# Reviewing an antibody Fv against the F subunit of a Methanospirillum proton-translocating ATPase

The target is the F subunit of the vacuolar-type, H+-transporting two-sector ATPase from Methanospirillum, or possibly one domain of it. The binder is an antibody Fv, a heavy-chain and a light-chain variable domain. Every pose and every outcome below comes from a structure prediction model; no binding was measured in an assay.

Target sequence: MKVALLASRRMVMGFLLGGVHRGYVCEDAEASRAHLDACLKDSDIGIILVTRTVASMIPDRIHDVKSSSDLIPVISVIPDVPEPGPFCTG

Starting design: VH: EVQLVESGGGLVQPGGSLRLSCAASGFNFDDSFIHWVRQAPGKGLEWVAVIIPELGKTAYADSVKGRFTISADTSKNTAYLQMNSLRAEDTAVYYCARSTVEMPMAIDYWGQGTLVTVSS VL: DIQMTQSPSSLSASVGDRVTITCRASQDISNLEAWYQQKPGKAPKLLIYSTDDLASGVPSRFSGSGSGTDFTLTISSLQPEDFATYYCQQKYNGRLTFGQGTKVEIK

Predicted structure:
């Protein structure tokens, strides 16, 4: 089960070195929606990480997907920084 | 047109050091992945290292970790491979190569290579 | 470590033959794959990326397929200019790994 990242070009590049399987550069609403829809069709993707900036471009689409009764894929909205917020690094 | 031009190869004794350069042109150097890939005479391809010049982030093959350092100077559109503690098995043609976020798995442009010979 | 094992290591075939080269990954990383062609004295050239996408300027007789651990490069009708060594490649944890190569000779 793969993780996909929808983010800025800079963040995608850094995360691809860090072992993220799929990175999609989302610089406007049209690209963001197209990439999200492509990820939803990809049966290998179980987790979609979307930055706050990207989510703000397509809020209705994010809401529709998160409101779905489907268990997979899980969409998580994360900060526009290299390290996602749920990890505590010591 | 995309160009990658390697230089700095030559003959060096075991334990010695050498610095390779890769001059890039015809593309956005900062927004690229710049790789070094080597090929020992008569052998296959071996990935060595990568840098994202914009971010300064790097990764290395285990065979060179601790001995080689990849770096970039974005003002000169040039990547470097500093090779220390050289061994006979480091003898190879060293290619500079590019990949992009759109094809992150794949190297779409290669330089012509520079030969490094490590011999007593 | 991920190892990529190509089969066969070398082959000889006639012009017009269908040629198949296989690449097996030591682990199922369910990832995309690339293929390269290298002629003697030259740098490698990208043929296939993302397992089955043809790189720009590559003749349509080349095709890629596969998933999981098993990947294939096919040349549907071998031409004299296809004499070369072919490499598969995957990415794992930001690192690239190449197969050992398959040398194709034309009779």
């Amino acid at each position: 089960m793969k993780v996909a990242l929808l983010a800025s070009r800079r963040m995608v590049m850094g995360f691809l070195l860090g072992g993220v399987h799929r990175g999609y550069v989302c610089e406007d609403a049209e690209a963001s929606r197209a990439h999200l829809d492509a990820c939803l069709k990809d049966s290998d993707i179980g987790i979609i990480l979307v930055t706050r900036t990207v989510a703000s471009m397509i809020p209705d689409r994010i809401h529709d997907v998160k409101s779905s009764s489907d268990l997979i894929p899980v969409i998580s909205v994360i900060p526009d920084v290299p390290e996602p917020g749920p990890f505590c690094t010591g | 047109e995309v160009q990658l031009v390697e230089s700095g190869g030559g003959l060096v004794q075991p334990g010695g050091s050498l610095r390779l350069s890769c001059a890039a042109s015809g593309f956005n150097f900062d927004d690229s992945f710049i790789h070094w890939v080597r090929q020992a005479p008569g052998k296959g391809l071996e990935w060595v290292a990568v840098i994202i010049p914009e971010l300064g982030k790097t990764a290395y093959a285990d065979s060179v970790k601790g001995r080689f350092t990849i770096s970039a100077d974005t003002s000169k559109n040039t990547a470097y491979l500093q090779m220390n503690s050289l061994r006979a098995e480091d003898t190879a043609v060293y290619y500079c190569a590019r990949s992009t976020v759109e094809m992150p798995m794949a190297i779409d442009y290669w330089g012509q290579g520079t030969l490094v010979t490590v011999s007593s | 470590d991920i190892q990529m094992t190509q089969s066969p290591s070398s082959l000889s075939a006639s012009v017009g033959d269908r040629v198949t080269i296989t690449c097996r990954a030591s682990q199922d990383i369910s990832n995309l794959e690339a293929w390269y062609q290298q002629k003697p004295g030259k740098a490698p050239k990208l043929l296939i990326y993302s397992t089955d996408d043809l790189a720009s300027g590559v003749p349509s007789r080349f095709s890629g397929s596969g998933s999981g651990t098993d990947f294939t490069l096919t040349i549907s009708s071998l031409q004299p200019e296809d004499f070369a060594t072919y490499y598969c490649q995957q990415k794992y944890n930001g690192r690239l790994t190449f197969g050992q190569g398959t040398k194709v000779e034309i009779k």

Residues are numbered sequentially along each chain, not by an antibody numbering scheme.

The starting design sat on a target surface with two characters. Its middle was greasy, built around M13, L16 and L17. Around that lay basic residues: K2, R9, R10 and R22. Heavy-chain F33, I52 and V101 covered the greasy middle, with heavy-chain P104 against L16. Heavy-chain E102 formed a salt bridge with R9, and heavy-chain L55 lay against R10. The light chain contributed mainly through K91, whose side chain hydrogen-bonded to the backbone of L16.

Each round below was built on the best design so far, called the reference, and compared with it.

## Round 1: heavy-chain E54D and light-chain S30D

E54D, in CDR-H2, shortened an acidic side chain that had only grazed the target's R10. S30D, in CDR-L1, put an acid in place of a small polar residue that had made slight contact with the target's K2.

The pair was predicted to bind more tightly than the starting design and became the reference. In the new pose, heavy-chain D54 formed a salt bridge with R10, while light-chain D30 hydrogen-bonded to H21 and rested against it. Acidic side chains plausibly suit this basic rim, but the two changes came together, so neither can be credited alone.

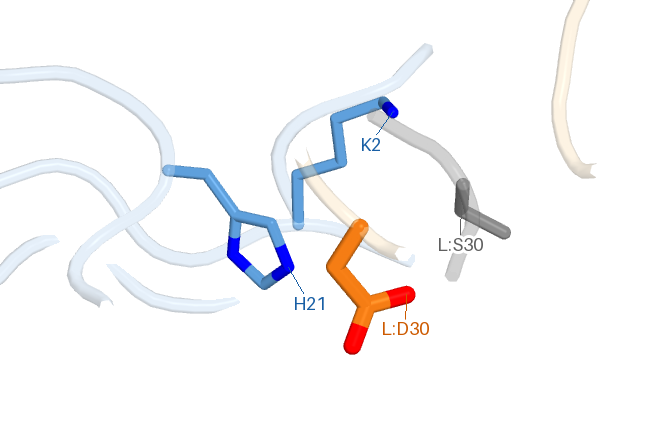
Light-chain S30D near target residues K2 and H21, with the old side chain in gray, the new one in orange and the target in blue. Throughout, dashed lines are the polar contacts of just the one model drawn; only those that persist from model to model count as bonds in the text.

## Round 2: light-chain N93E

N93 sits in CDR-L3, where it skimmed the target's L17, G18 and G19 without a firm contact. The substitution exchanged a neutral polar side chain for an acidic one.

The prediction put the variant level with the reference, which stayed in place. E93 still only grazed L17 and G19. With no basic partner engaged, the added charge probably had little to work with.

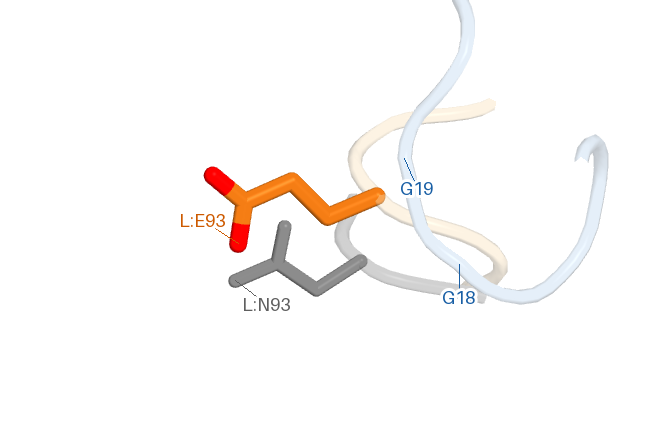
Light-chain N93E beside target residues G18 and G19.

## Round 3: heavy-chain L55I and G56K

Both positions are in CDR-H2. L55 lay against the target's R10, and its replacement, isoleucine, is a similarly greasy residue with a different shape. G56 had no lasting contact with the target, and G56K gave it a long, positively charged side chain.

There was no meaningful predicted change, and the reference was kept. I55 now touched P84 instead of R10, K56 found no steady partner, and neighboring heavy-chain K57 settled against G14. One modest greasy contact had been exchanged for another, which may be why the result barely moved.

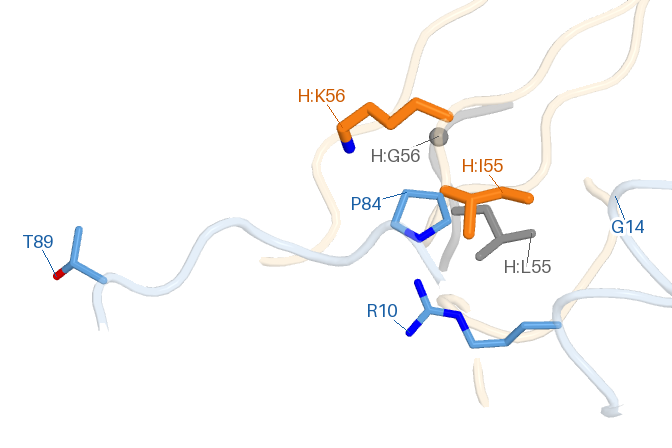
Heavy-chain L55I and G56K near target residues R10, G14, P84 and T89.

## Round 4: light-chain G94L

G94, in CDR-L3, has no side chain to offer. It met the target through a backbone-to-backbone hydrogen bond with L17. G94L placed a bulky greasy side chain at that spot.

This variant came out behind in the prediction, so the reference did not change. L94 did lie against L17, and light-chain L32 and Y92 picked up contacts with H21. However, the backbone hydrogen bond was gone, along with heavy-chain F33's contact with L17 and light-chain K91's hydrogen bond to the backbone of L16. The likely reason is size: the added bulk seems to have cost the close backbone pairing more than its own greasy contact returned.

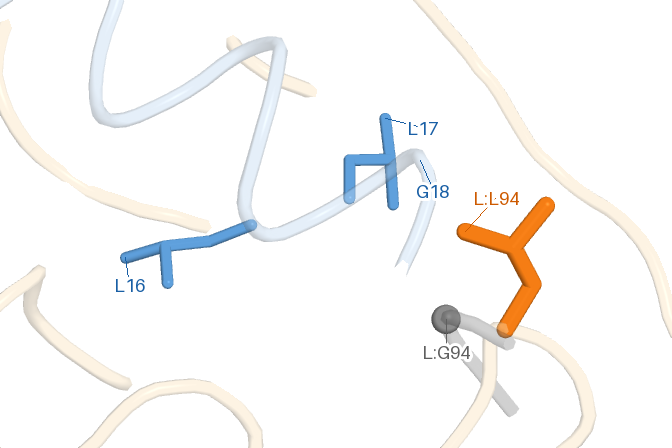
Light-chain G94L facing target residues L16, L17 and G18.

## Round 5: heavy-chain M105Y and light-chain K91F

M105, in CDR-H3, packed its flexible side chain against the target's L17. Light-chain K91, in CDR-L3, hydrogen-bonded through its side chain to the backbone of L16 and V20. The substitutions put an aromatic residue at each position.

The double variant was predicted to bind more weakly, and the reference stood. Y105 had no steady contact, and F91 merely brushed L16, although heavy-chain K57 gained contact with G14. Phenylalanine's side chain cannot hydrogen-bond as lysine's does, which probably contributed. The round does not separate that loss from the one at position 105.

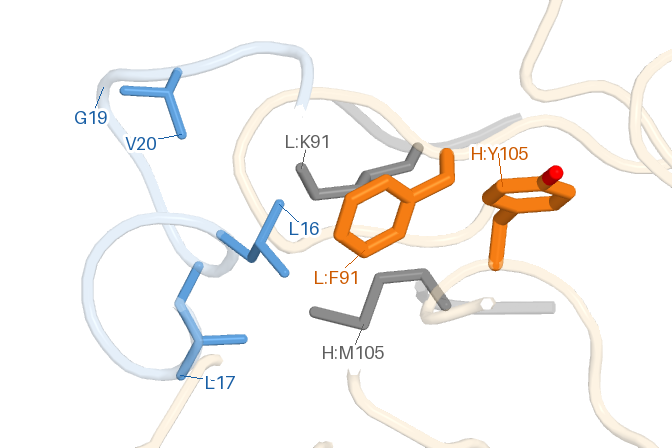
Heavy-chain M105Y and light-chain K91F near target residues L16, L17, G19 and V20.

## Round 6: heavy-chain P104R

P104, in CDR-H3, made a small greasy contact with the target's L16. P104R replaced a compact, rigid residue with a long, charged one able to form hydrogen bonds.

The variant came out ahead in the prediction and became the new reference. The side chain of R104 hydrogen-bonded to the backbone of G23 and lay against Y24. Being a single substitution, this one earns the credit itself. Arginine's length and polarity probably let it use a part of the target that proline had left alone.

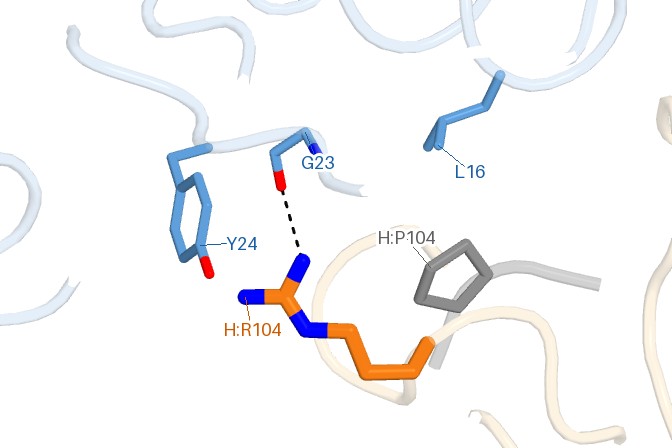
Heavy-chain P104R near target residues L16, G23 and Y24.

## Round 7: heavy-chain S32V and V101H

S32, in CDR-H1, only skimmed the target's M13. V101, in CDR-H3, was buried among V12, L16 and V25. S32V made the first position greasier, while V101H made the second more polar.

Predicted binding weakened, and the round 6 design remained the reference. V32 still just grazed M13. H101 touched M13 and V25 but no longer V12 or L16. Elsewhere, heavy-chain E102 lost its salt bridge with R9 and R104 lost its hydrogen bond to G23, ending near the like-charged R22. New contacts from heavy-chain D30 and D54 to R9 did not make up the difference. A polar histidine in a greasy pocket is the likelier culprit, though the pairing leaves that unproven.

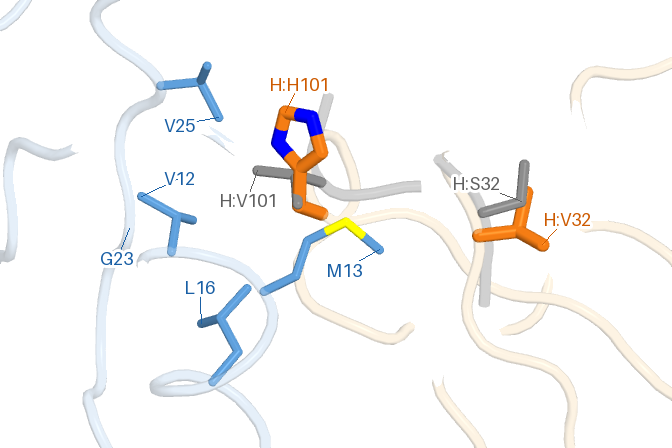
Heavy-chain S32V and V101H near target residues V12, M13, L16, G23 and V25.

## Round 8: heavy-chain F33E and V101R

F33, in CDR-H1, packed against the target's M13 and L17, and V101 again filled the space by V12, L16 and V25. The two substitutions put an acid and a base into this greasy center.

The variant was predicted to bind far more weakly, so the reference held. The model could not settle on a placement it trusted, which means no new contacts can be read. Charged side chains facing greasy ones are a reasonable explanation, but the share owed to each substitution is unknown.

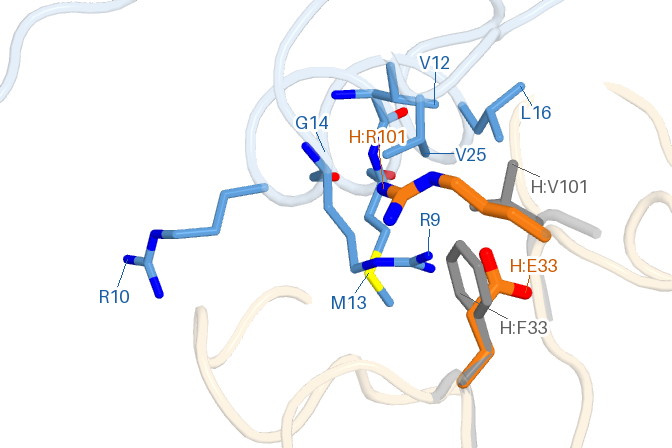
Heavy-chain F33E and V101R, laid onto the earlier design's pose, near target residues R9, R10, V12, M13, G14, L16 and V25.

## Round 9: heavy-chain D31K and E102G

D31, in CDR-H1, and E102, in CDR-H3, both formed salt bridges with the target's R9. D31K reversed the charge at the first position, and E102G removed the side chain at the second.

The predicted loss was again large, and the reference was unchanged. The pose was too uncertain to interpret. With both acids gone and a lysine introduced near an arginine, R9 had lost its partners and possibly gained a repulsive neighbor. The round cannot say which of the two changes mattered more.

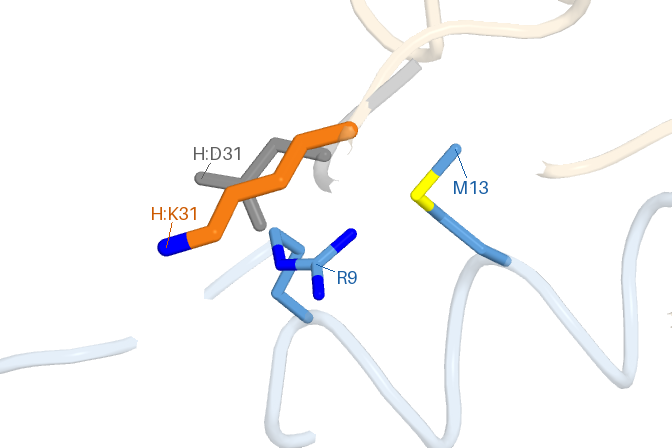
Heavy-chain D31K near target residues R9 and M13.

## Round 10: light-chain D28G

D28, in CDR-L1, had only a slight contact with the target's K2. D28G removed its side chain altogether.

The prediction called it even, and the reference stayed. G28 made no steady contact, while light-chain D30 gained a salt bridge with R22. That gain may have offset the small loss, since both involve an acid near a basic residue.

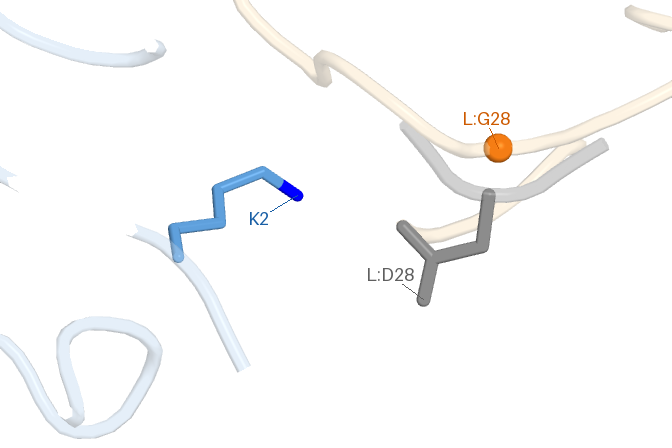
Light-chain D28G near target residue K2.

## Round 11: heavy-chain S32Y and R104H

S32 still did little more than graze the target's M13, and S32Y gave it a large aromatic side chain. R104 hydrogen-bonded to the backbone of G23 and lay against Y24; R104H replaced it with a shorter, aromatic and usually less charged residue.

The pair was predicted to bind more tightly than the round 6 design and took over as the reference. Y32 still only skimmed M13. H104 kept its contact with Y24 but gave up the hydrogen bond to G23. The light chain engaged more fully: D30 formed a salt bridge with R22, N31 hydrogen-bonded to R22, and K91 hydrogen-bonded to the backbone of H21, though it no longer packed against L16. Less positive charge near R22 may have helped, but the contacts do not show how the benefit divides between the two substitutions.

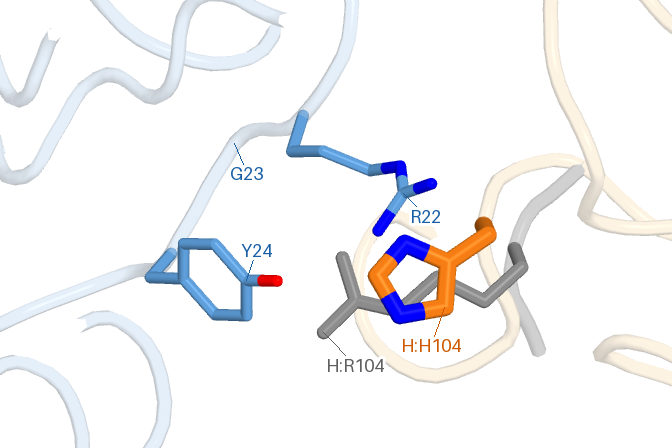
Heavy-chain R104H near target residues R22, G23 and Y24.

## Round 12: light-chain D30Y

D30 lay against the target's K2 and formed a salt bridge with R22. D30Y kept some polarity but removed the negative charge.

This substitution came out behind in the prediction and was not carried forward. Y30 touched K2 and H21, and its backbone hydrogen-bonded to R22. Even so, light-chain N31 lost its hydrogen bonds to R22 and D44, and K91 lost the one to H21. Between two basic residues, an aromatic side chain probably could not replace the acid's charge.

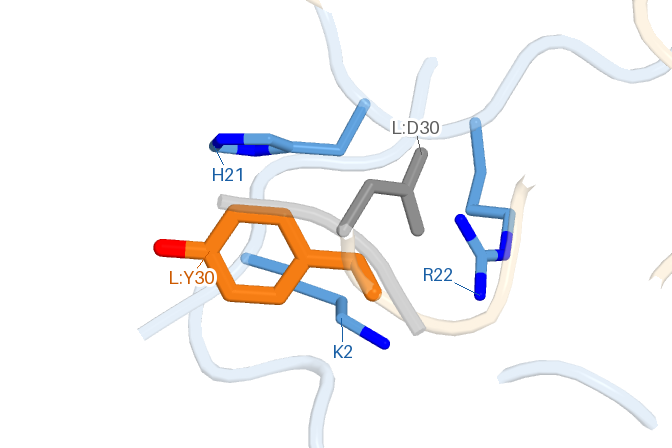
Light-chain D30Y near target residues K2, H21 and R22.

## Round 13: heavy-chain K57Q

K57, in CDR-H2, hydrogen-bonded through its side chain to the backbone of G14 and packed against G14 and L17. K57Q substituted a shorter, uncharged side chain.

Predicted binding held steady, and the reference was retained. Q57 only brushed G14 and L17, and heavy-chain H104 lost its contact with Y24. The contacts alone would suggest a loss, so they do not explain this result.

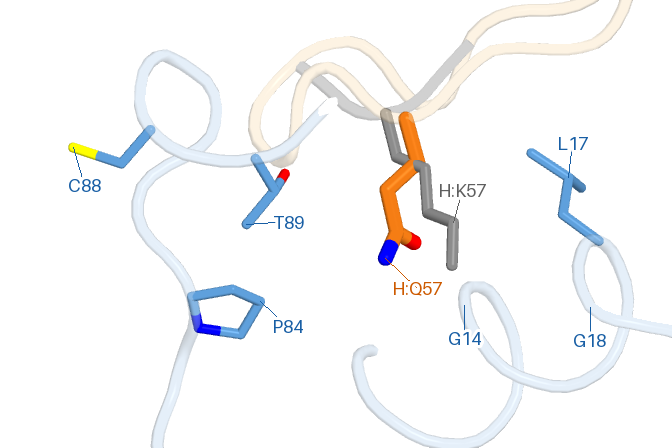
Heavy-chain K57Q near target residues G14, L17, G18, P84, C88 and T89.

## Round 14: heavy-chain T100S

T100, in CDR-H3, made a passing contact with the target's R9. T100S removed one methyl group and kept the hydroxyl.

The variant was predicted to be equivalent, leaving the reference as it was. S100 had no steady contact, and so small a change at the margin probably had little to disturb.

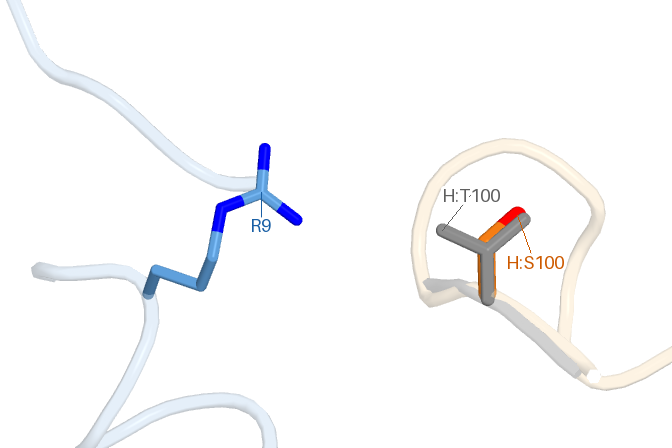
Heavy-chain T100S near target residue R9.

## Round 15: heavy-chain F33I and light-chain I29V

F33 packed against the target's M13, L16 and L17, and F33I replaced its aromatic ring with a smaller greasy side chain. I29, in CDR-L1, lightly touched K2 and H21; I29V trimmed it slightly.

The pair was predicted to bind far more weakly, and the reference remained. I33 kept M13 and L16 but lost L17, as did heavy-chain K57. New contacts included a hydrogen bond from the backbone of V29 to K2. The loss of aromatic bulk at position 33 is a plausible cause, yet the surviving contacts do not fully account for so large a drop, and the paired change clouds the reading.

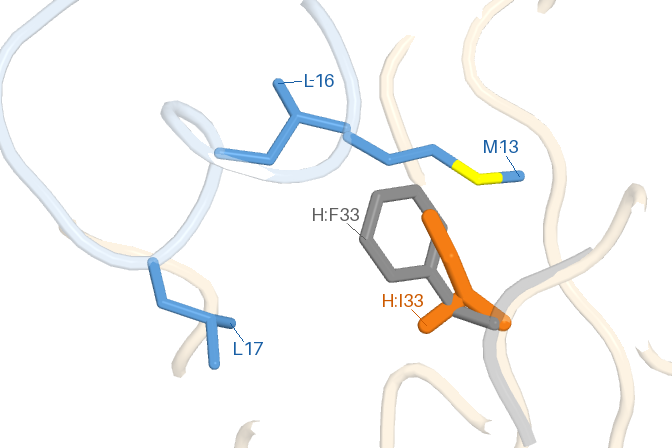
Heavy-chain F33I near target residues M13, L16 and L17.

## Round 16: heavy-chain Y32K and light-chain D28H

Y32 skimmed the target's M13, and Y32K swapped its aromatic ring for a charged chain. D28, which had only grazed K2 in round 10, now formed a salt bridge with it; D28H removed that acid.

The double variant was predicted to bind more weakly, and the reference stood. K32 still just grazed M13, H28 had no steady contact, and light-chain G94 lost its backbone pairing with L16. Losing the acid opposite K2 is a likely factor, but the effect of Y32K cannot be separated from it.

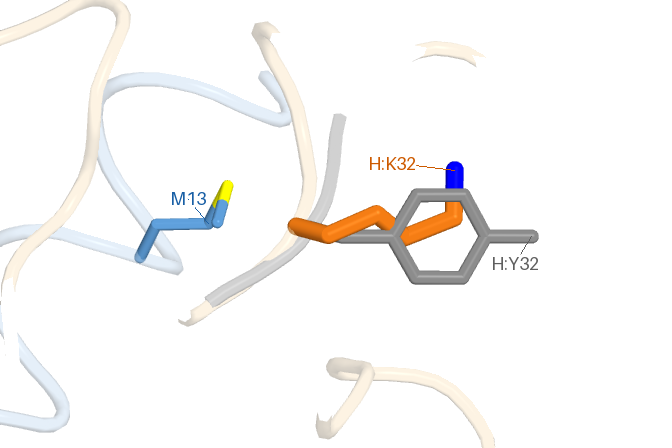
Heavy-chain Y32K near target residue M13.

## The final design

The best design overall was the one from round 11. It differs from the start by heavy-chain S32Y, E54D and P104H and light-chain S30D, and is predicted to bind far more tightly than the starting design, with a confident modelled interface.

Final design: VH: EVQLVESGGGLVQPGGSLRLSCAASGFNFDDYFIHWVRQAPGKGLEWVAVIIPDLGKTAYADSVKGRFTISADTSKNTAYLQMNSLRAEDTAVYYCARSTVEMHMAIDYWGQGTLVTVSS VL: DIQMTQSPSSLSASVGDRVTITCRASQDIDNLEAWYQQKPGKAPKLLIYSTDDLASGVPSRFSGSGSGTDFTLTISSLQPEDFATYYCQQKYNGRLTFGQGTKVEIK

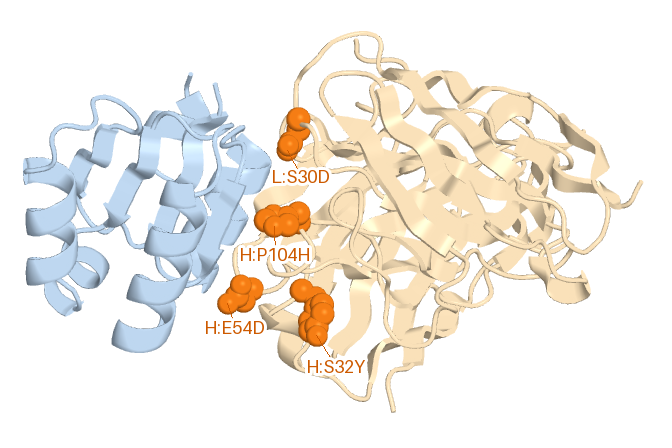
The whole final complex, with the target in pale blue, the binder in pale orange and the side chains that differ from the start as orange spheres.

## What this target wants from a binder

The predictions favor a greasy center with an acidic rim. For the center, heavy-chain F33, V50, I52, V101 and M105 cover V12, M13, L16, L17 and V25. Position 33 appears to want a large aromatic residue, and position 101 a compact greasy one. Charged or polar replacements there fared badly, though always in pairs.

Around the center, the target's basic residues call for acids. Heavy-chain D31 and E102 face R9, and losing both together was very costly. Light-chain D30 serves K2 and R22, and round 12 alone shows that its charge matters. Light-chain D28 is more conditional: removing it cost nothing when it barely reached K2, but its loss was part of a weaker pair once it had formed a salt bridge. The D54 salt bridge seen in round 1 is absent from the final interface, so its value remains uncertain.

At heavy-chain position 104, a side chain that reaches Y24 is favored over proline. Arginine helped alone, and histidine did better still alongside S32Y. Light-chain G94 should stay small to preserve its backbone pairing, and light-chain K91 is best left able to hydrogen-bond, although its replacement was tested only together with M105Y.

Some positions look forgiving: heavy-chain K57 and T100 and light-chain N93 each accepted a substitution with little predicted change, as did heavy-chain L55 and G56 together. What the predictions most clearly warn against is charge in the greasy center, lost acids opposite R9, and bulk at light-chain G94.